The target was the preprotein translocase subunit SecA from Bacillaceae, possibly a single domain of it. Its site comprised strands and adjoining loops, and the binder was an antibody Fv.

Target sequence: MFVVYFFENKNLLLTQLLRHVPSVGEDLKIKGRKGKVSSVTNVEEQKFHVQIVLETVKKTTLVSAADNSKKKKR

Starting design: VH: EVKLLESGPGLVAPSESLSITCTISGFSLTLNAVSWIRQPPGKGLEWLGVIWWDGSKEFNSLFKSRLSITRDNSKSQVFLEMDSLQTDDTAMYYCAKGVDLDRMDYWGQGTSVTVSS VL: EIVMTQSPKFMSTSIGDRVNITCKATQNIRYKLTWYQQKPGQSPQALIFLAEYRGTGVPARFTGSGSGTDFTLTINNVKSEDLADYFCLQAYSNPPTFGSGTKLEIK

This is the structural model for those sequences.
């Protein structure tokens, strides 16, 4: 299990205990907003900082289903 | 919505034991840690201990000999027990949740405990 | 035990000012420092954690800086709602320890 901090720059979006750390480029949905993982940094043995670029609220962006590590276990 | 609520006896006689229940909702005890913190009147905060998501515990060494922290996941409750209370144990007692100790992001409103004869 | 010393103990300021509150650790705690705000009659609320990151919903006028032993909480453009006690917490070593606190008043 890993502690994962999700950030937009210096702003915390979410903290979770996860079995799998998100990968760079992965599409995610955080508190109803879609975003893409821009970086993943291992800051401690089982602790990661994940930077997210959030989508604008407009419908101009190609929408992939926001996905977390649990949904990839098909 | 994340909520924590402490429930304690209010008044405890010296040398007696304290039992406080933290009832939680809106998060899982198996995905979070719950810490106990107290604040004596007019003084700073003191961290007492934590119960981790896996049920393991850590205590402040100053209090370890008289503290117990347990939980009941099915009731969504965490319990603090403290033995041999003295008047300087008078404080507001809080439970707080976080995924780690770097950020305790939700705190209960606290429960006041007065130790007096 | 790591002792956390806050400065100043007491500060009086005006709306619109910039305020700096410092916290000094007796040992290197890297970046493992959290700033809490406690408004009168309320429980603490986390503002800044890991020295520089804002918690969810915290206004951008709150910023944190420092590493090692010296840390600063900066409040830009102070508002009347910022009247509170401010505490640092180190979570580098057991037990986690809180600073002595800084009371911020508005003149």
């Amino acid at each position: 299990m890993f502690v994962v901090y999700f950030f937009e720059n210096k702003n915390l979006l979410l903290t979770q205990l996860l079995r799998h750390v998100p990968s760079v480029g992965e599409d995610l949905k955080i508190k109803g907003r879609k975003g893409k993982v821009s970086s993943v940094t291992n800051v401690e043995e089982q602790k990661f900082h994940v930077q997210i670029v959030l989508e604008t609220v407009k419908k101009t962006t190609l929408v992939s289903a926001a996905d977390n590590s649990k949904k990839k276990k098909r | 919505e994340v909520k924590l609520l402490e429930s304690g006896p209010g008044l405890v006689a010296p040398s007696e034991s304290l039992s406080i229940t933290c009832t939680i909702s809106g998060f899982s005890l198996t995905l979070n840690a719950v810490s106990w913190i107290r604040q004596p009147p007019g003084k700073g905060l003191e961290w007492l201990g934590v119960i981790w998501w896996d049920g393991s515990k850590e205590f402040n060494s100053l209090f370890k000999s008289r503290l117990s922290i347990t939980r009941d996941n099915s009731k969504s409750q965490v319990f603090l027990e403290m033995d041999s209370l003295q008047t300087d144990d008078t404080a507001m007692y809080y439970c707080a949740k976080g995924v780690d100790l770097d950020r305790m992001d939700y705190w209960g409103q606290g429960t006041s405990v007065t130790v007096s004869s | 035990e790591i002792v956390m010393t806050q400065s100043p103990k007491f500060m009086s300021t005006s709306i619109g000012d910039r305020v700096n509150i410092t916290c000094k650790a007796t040992q290197n705690i890297r970046y493992k420092l959290t700033w809490y705000q406690q408004k009168p009659g309320q429980s603490p609320q986390a503002l800044i954690f890991l020295a520089e990151y804002r918690g969810t919903g915290v206004p951008a006028r709150f910023t944190g800086s420092g590493s090692g032993t010296d840390f600063t909480l900066t409040i830009n453009n102070v508002k009347s709602e910022d009247l509170a006690d401010y505490f640092c917490l180190q979570a580098y070593s057991n037990p986690p320890t809180f600073g002595s606190g800084t009371k911020l008043e508005i003149k």

The site combined aromatic and aliphatic residues (Val3, Tyr5, Phe7, Leu12, Leu17) with charged ones (Lys10, Glu44, Lys47). Binder residues carry the prefix H: or L: for the heavy or light chain, and target residues have none. Numbering is sequential along each chain. All structures and effects were derived by computation, with no experimental measurement. Each trial made one substitution in the running best, initially the starting design.

## Trial 1: L:Y53N

L:Y53N, in CDR-L2, was predicted to weaken binding. The tyrosine had rested against Phe7 and Lys10, a surface that the smaller, polar asparagine probably could not cover. The variant could not be placed reliably on the target, so its contacts remained unknown.

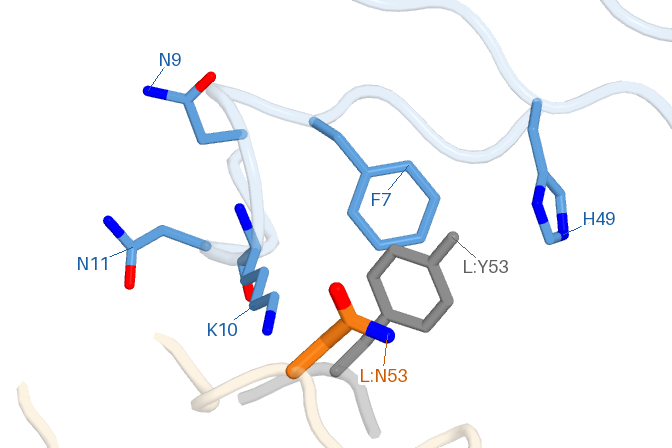
L:Y53N near Phe7 and Lys10, with the old side chain gray, the new one orange and target residues blue. Dashes in these pictures mark polar contacts in a single prediction; some don't hold up in repeat predictions, and the text doesn't count them.

## Trial 2: L:R30M

With L:R30M, in CDR-L1, predicted affinity decreased. The arginine had only grazed Val43, and the variant gave no dependable binding geometry. So marginal a contact did not explain the loss, although removal of the positive charge may have mattered.

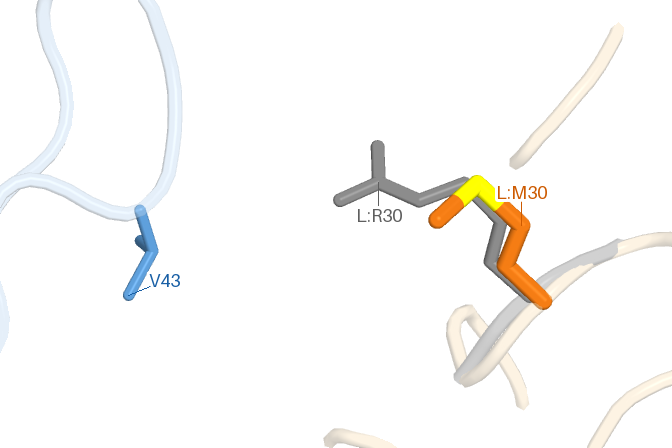
L:R30M beside Val43, with the variant superimposed on the earlier design's pose.

## Trial 3: L:E52Q

The CDR-L2 substitution L:E52Q was predicted to stabilize the complex, and the variant became the running best. A salt bridge to Lys10 gave way to a hydrogen bond from the neutral amide. Elsewhere, H:Arg103 gained packing against Leu14 and Thr15, and L:Thr56 switched its hydrogen bond from the Leu12 backbone to Lys31. Lys10 apparently did not need a charged partner, perhaps because an amide costs less to desolvate than a carboxylate.

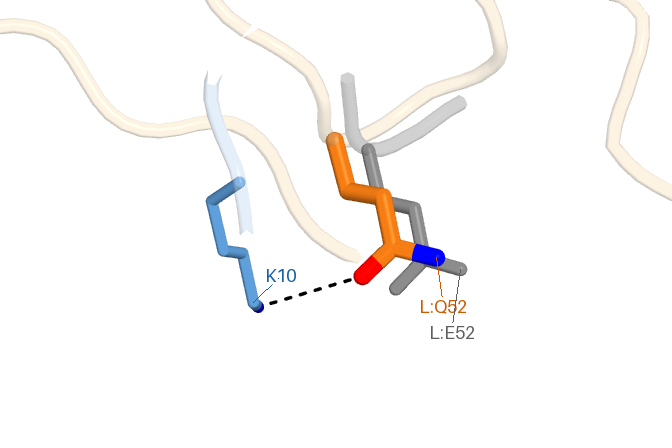
L:E52Q beside Lys10.

## Trial 4: L:Y31N

L:Y31N, in CDR-L1, was predicted to destabilize the complex severely. Tyrosine had formed a hydrogen bond to Glu44, whereas asparagine made no persistent target contact, probably because it was too short to reach. H:Arg103 also lost its packing against Tyr5, Leu14 and Thr15.

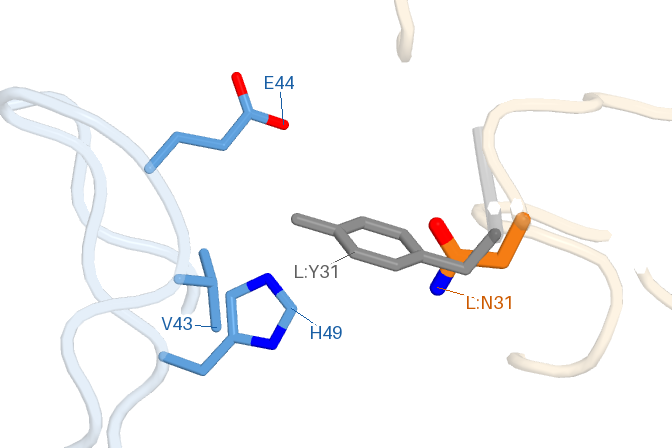
L:Y31N with Val43, Glu44 and His49.

## Trial 5: L:L33V

The CDR-L1 substitution L:L33V was predicted to be neutral and was not retained. Neither leucine nor valine engaged the target consistently, which may explain the tolerance. A new contact between L:Tyr31 and His49 brought no evident advantage.

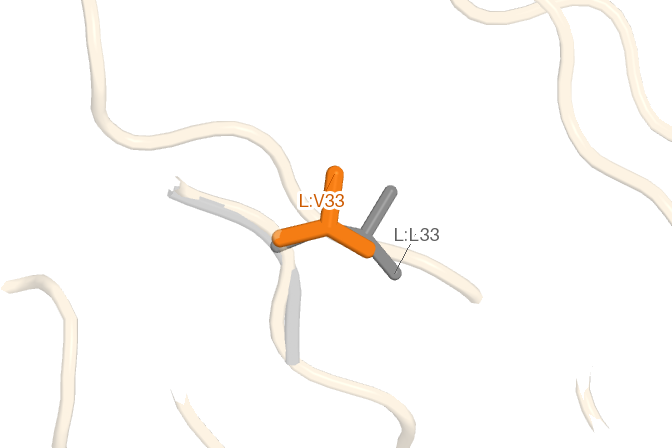
L:L33V, with no target residue near enough to be drawn.

## Trial 6: L:Y53M

Predicted affinity decreased sharply with L:Y53M. Methionine still lay against Phe7 and Lys10, but contacts shifted elsewhere: the framework residue L:Phe49 gained Tyr5 and Phe7, while H:Arg103 lost Tyr5, Leu14 and its hydrogen bond to Thr15. Together with the asparagine result, this suggested that the position needed a flat, rigid ring, which a flexible hydrophobic chain could not replace.

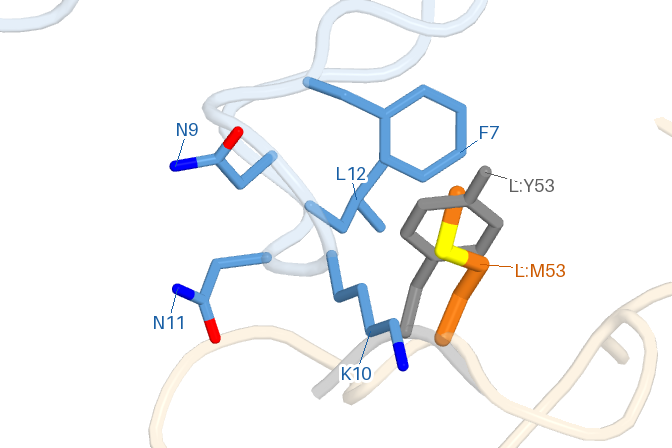
L:Y53M with Phe7, Lys10 and Leu12.

## Trial 7: L:K32Y

The variant carrying L:K32Y, in CDR-L1, was predicted to bind much more weakly. Tyrosine kept the packing against Glu44 but replaced the salt bridge with a hydrogen bond. In addition, H:Asp102 lost its salt bridge to Lys47, and H:Asp100 its contact with Tyr5. A new ion pair between L:Arg30 and Glu44 evidently did not compensate for the disturbed charge network.

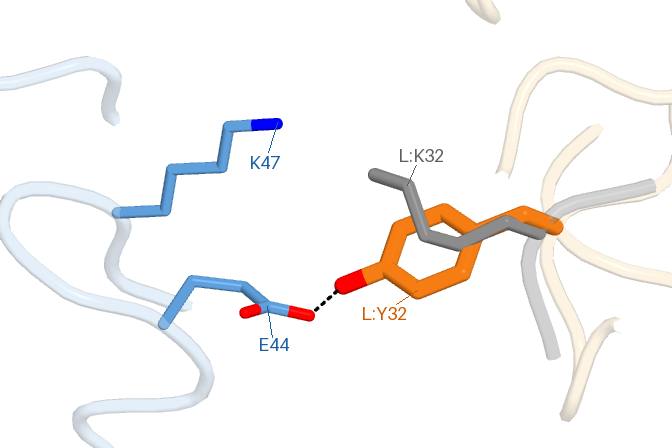
L:K32Y with Glu44 and Lys47.

## Trial 8: L:K32R

L:K32R was predicted to weaken binding, though less than tyrosine had. Arginine preserved the salt bridge to Glu44 and, like lysine, lay near the positive Lys47, but it no longer packed against Glu44. L:Arg30 again paired with that glutamate. Both the charge and the slimmer shape of lysine therefore seemed to count.

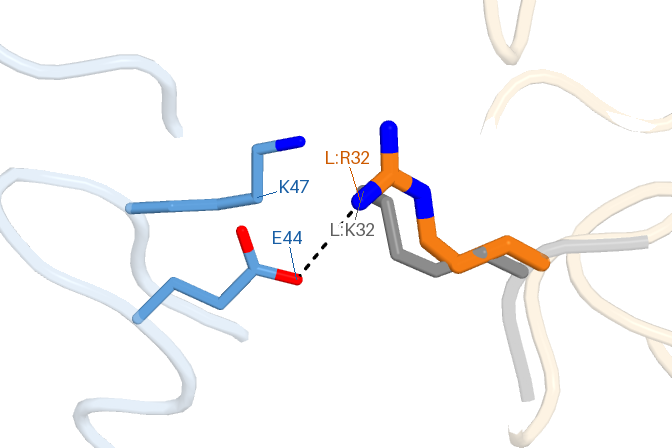
L:K32R with Glu44 and Lys47.

## Trial 9: H:W53F

In CDR-H2, H:W53F was predicted to be strongly deleterious. Both rings contacted Leu17, and the only loss elsewhere was between H:Arg103 and Leu14. The contacts alone did not account for so large an effect, but the broader indole may have buried the leucine more completely.

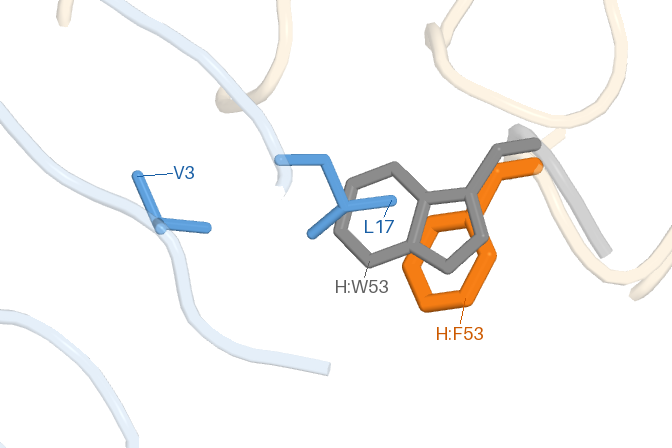
H:W53F with Val3 and Leu17.

## Trial 10: H:D102T

H:D102T, in CDR-H3, was predicted to destabilize the complex greatly. Aspartate had formed a salt bridge with Lys47 while lying near the negative Glu44. Threonine instead made a hydrogen bond to Tyr5, and both H:Asp100 and H:Arg103 lost their packing against that ring. The ion pair appeared to be worth more than relief from the nearby repulsion.

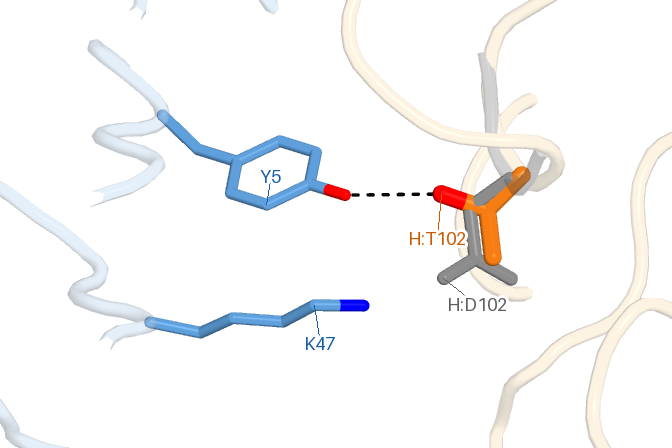
H:D102T with Tyr5 and Lys47.

## Trial 11: H:R103F

Predicted affinity was essentially unchanged by H:R103F, in CDR-H3, and the substitution was not kept. Arginine had touched Tyr5, Leu12, Leu14 and Thr15, with a hydrogen bond to the last, whereas phenylalanine reached only Leu12. New packing by L:Phe49 and H:Asp100 may have offset the losses, or the arginine's contacts may have contributed little overall.

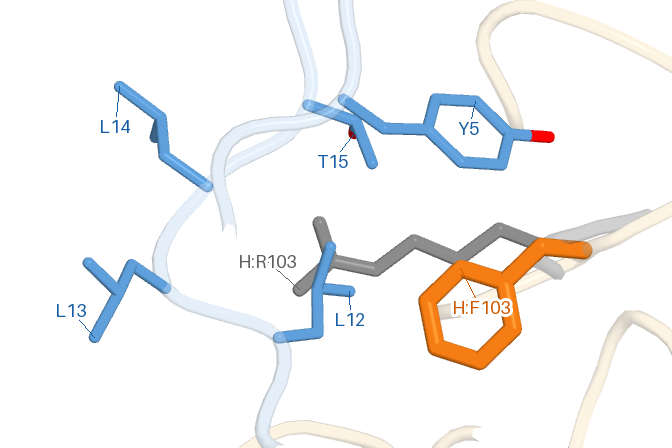
H:R103F with Tyr5, Leu12, Leu14 and Thr15.

## Trial 12: L:Y53P

L:Y53P was predicted to weaken binding substantially. No trustworthy model of the complex emerged, so any explanation was tentative. Proline removed the aromatic ring that had covered Phe7 and Lys10, and it may also have distorted the backbone at L:Arg54, which had formed main-chain hydrogen bonds with Lys10 and Leu12.

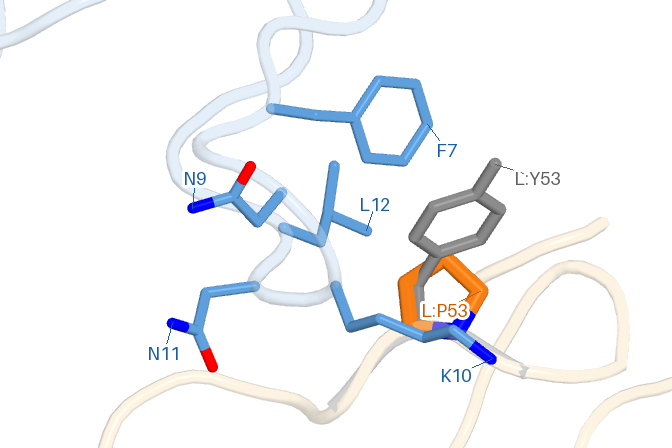
L:Y53P near Phe7, Lys10 and Leu12, with the variant superimposed on the earlier design's pose.

## Trial 13: L:G55W

A large decrease in predicted affinity followed L:G55W, in CDR-L2. Glycine had just brushed Leu12, and the variant's position on the target was uncertain. There may have been no room for an indole, or the loop may have relied on the conformational freedom of glycine.

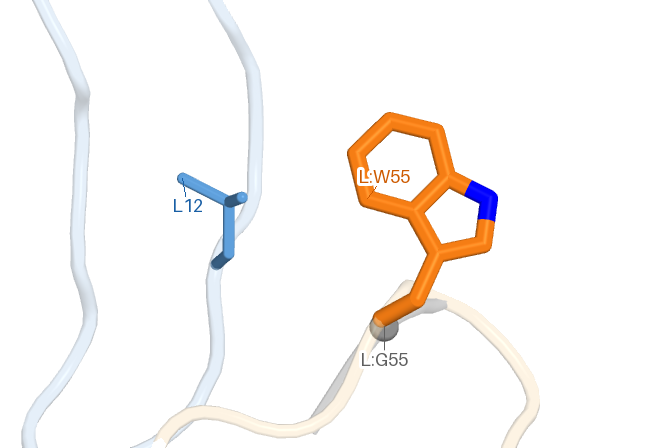
L:G55W beside Leu12.

## Trial 14: L:R30N

L:R30N was predicted to be deleterious. Arginine had made glancing contact with Val43 and Glu44, while asparagine had no lasting partner. H:Arg103 also lost its packing against Thr15, and L:Thr56 its hydrogen bond to Lys31. Since methionine had also been unfavorable here, longer-range attraction between the arginine and Glu44 offered a plausible explanation.

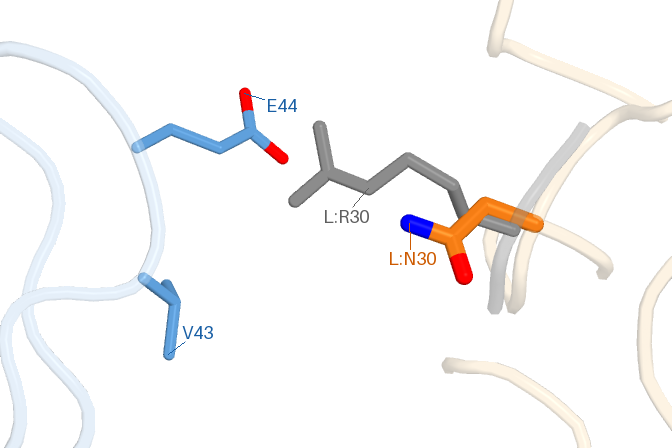
L:R30N with Val43 and Glu44.

## Trial 15: H:L31Q

The CDR-H1 variant H:L31Q was predicted to bind about as tightly as the running best, which it did not replace. Leucine had lightly touched Met1 and Leu17, and glutamine skimmed only Leu17, as might be expected of a peripheral position. The hydrogen bond from L:Thr56 to Lys31 disappeared without apparent cost.

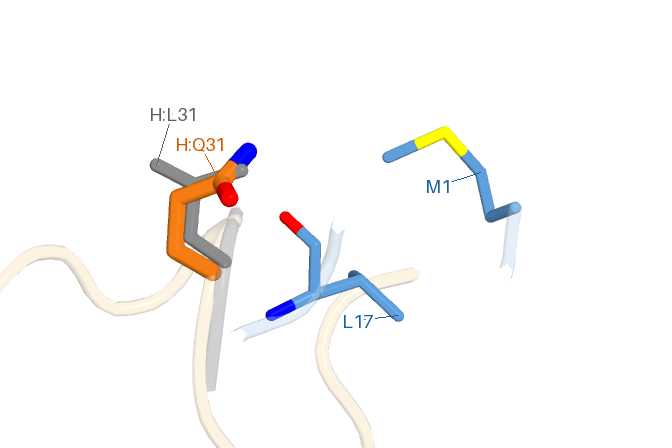
H:L31Q with Met1 and Leu17.

## Trial 16: H:R103S

H:R103S was predicted to strengthen binding greatly, and it joined L:E52Q in the running best. Of the arginine's contacts, serine kept only the packing against Thr15, and H:Asp100 lost its contact with Tyr5. These losses did not explain the gain. A small side chain may have relieved crowding or avoided the cost of immobilizing a long one. Removal of the charge alone seemed insufficient, because phenylalanine had made no appreciable difference.

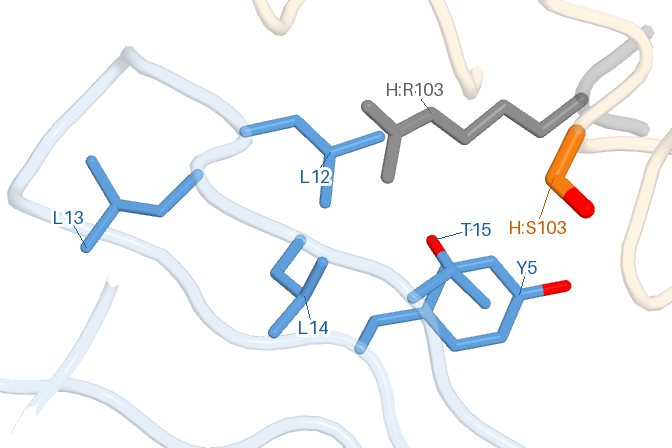
H:R103S with Tyr5, Leu12, Leu14 and Thr15.

## Trial 17: H:S103Y

With H:S103Y, the design was predicted to bind more weakly, so serine stayed. Tyrosine reached Leu12 as well as Thr15, and H:Asp100 and L:Phe49 gained packing. However, H:Val99 parted from Leu17, L:Leu50 from Tyr5 and L:Tyr31 from Glu44. Bulk at this position seemed to add local contact at the expense of the wider fit.

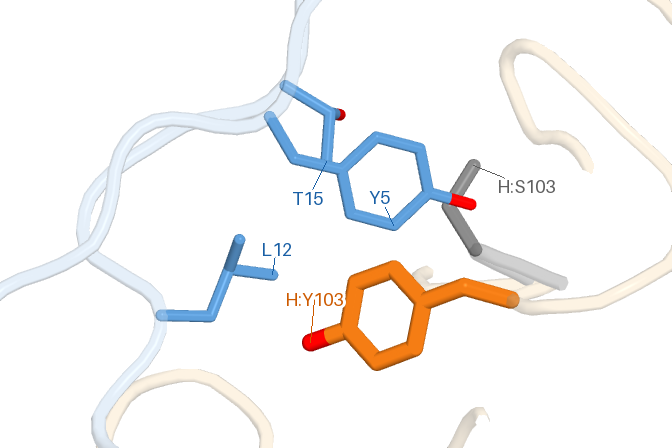
H:S103Y with Tyr5, Leu12 and Thr15.

## The resulting design

The best design overall carried L:E52Q and H:R103S. Its interface was modelled with confidence, and it was predicted to bind much more tightly than the starting design.

Final design: VH: EVKLLESGPGLVAPSESLSITCTISGFSLTLNAVSWIRQPPGKGLEWLGVIWWDGSKEFNSLFKSRLSITRDNSKSQVFLEMDSLQTDDTAMYYCAKGVDLDSMDYWGQGTSVTVSS VL: EIVMTQSPKFMSTSIGDRVNITCKATQNIRYKLTWYQQKPGQSPQALIFLAQYRGTGVPARFTGSGSGTDFTLTINNVKSEDLADYFCLQAYSNPPTFGSGTKLEIK

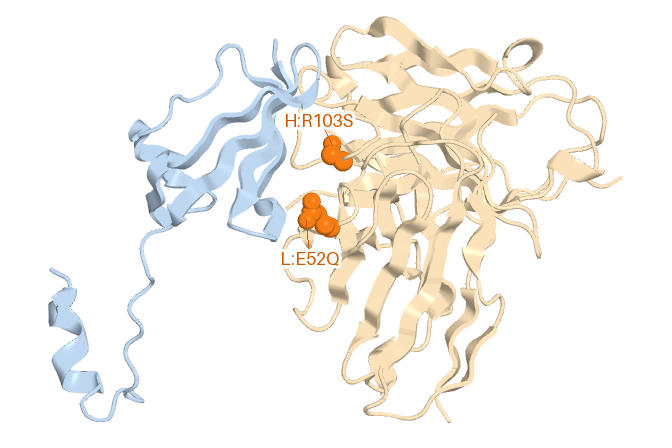
The whole final complex, with the target pale blue, the binder pale orange and the side chains introduced by L:E52Q and H:R103S as orange spheres.

The predictions favored hydrophobic cover for two patches of this target. H:Trp53 lay against Leu17, with H:Val99 spanning Val3 and Thr15 to Leu17. L:Tyr53 covered Phe7 and Lys10, with L:Phe49 against Leu12 and L:Leu50 against Tyr5 and Phe7. Of these positions, only H:Trp53 and L:Tyr53 were varied, and both preferred their original aromatic rings. Alongside, L:Arg54 paired with the target backbone, and Lys10 was better served by a neutral amide at L:52 than by a carboxylate.

Around Glu44 and Lys47, the predictions favored complementary charges and polar groups with sufficient reach. L:Lys32 and L:Tyr31 engaged Glu44, with L:Arg30 nearby, while H:Asp100 and H:Asp102 paired with Lys47. At H:103, the small serine was preferred to every larger residue tried, despite making fewer contacts. The changes to avoid, by these predictions, were replacing the aromatic rings at H:53, L:31 or L:53, removing the charge at L:30, L:32 or H:102, exchanging L:Lys32 even for arginine, and adding bulk at L:55 or H:103.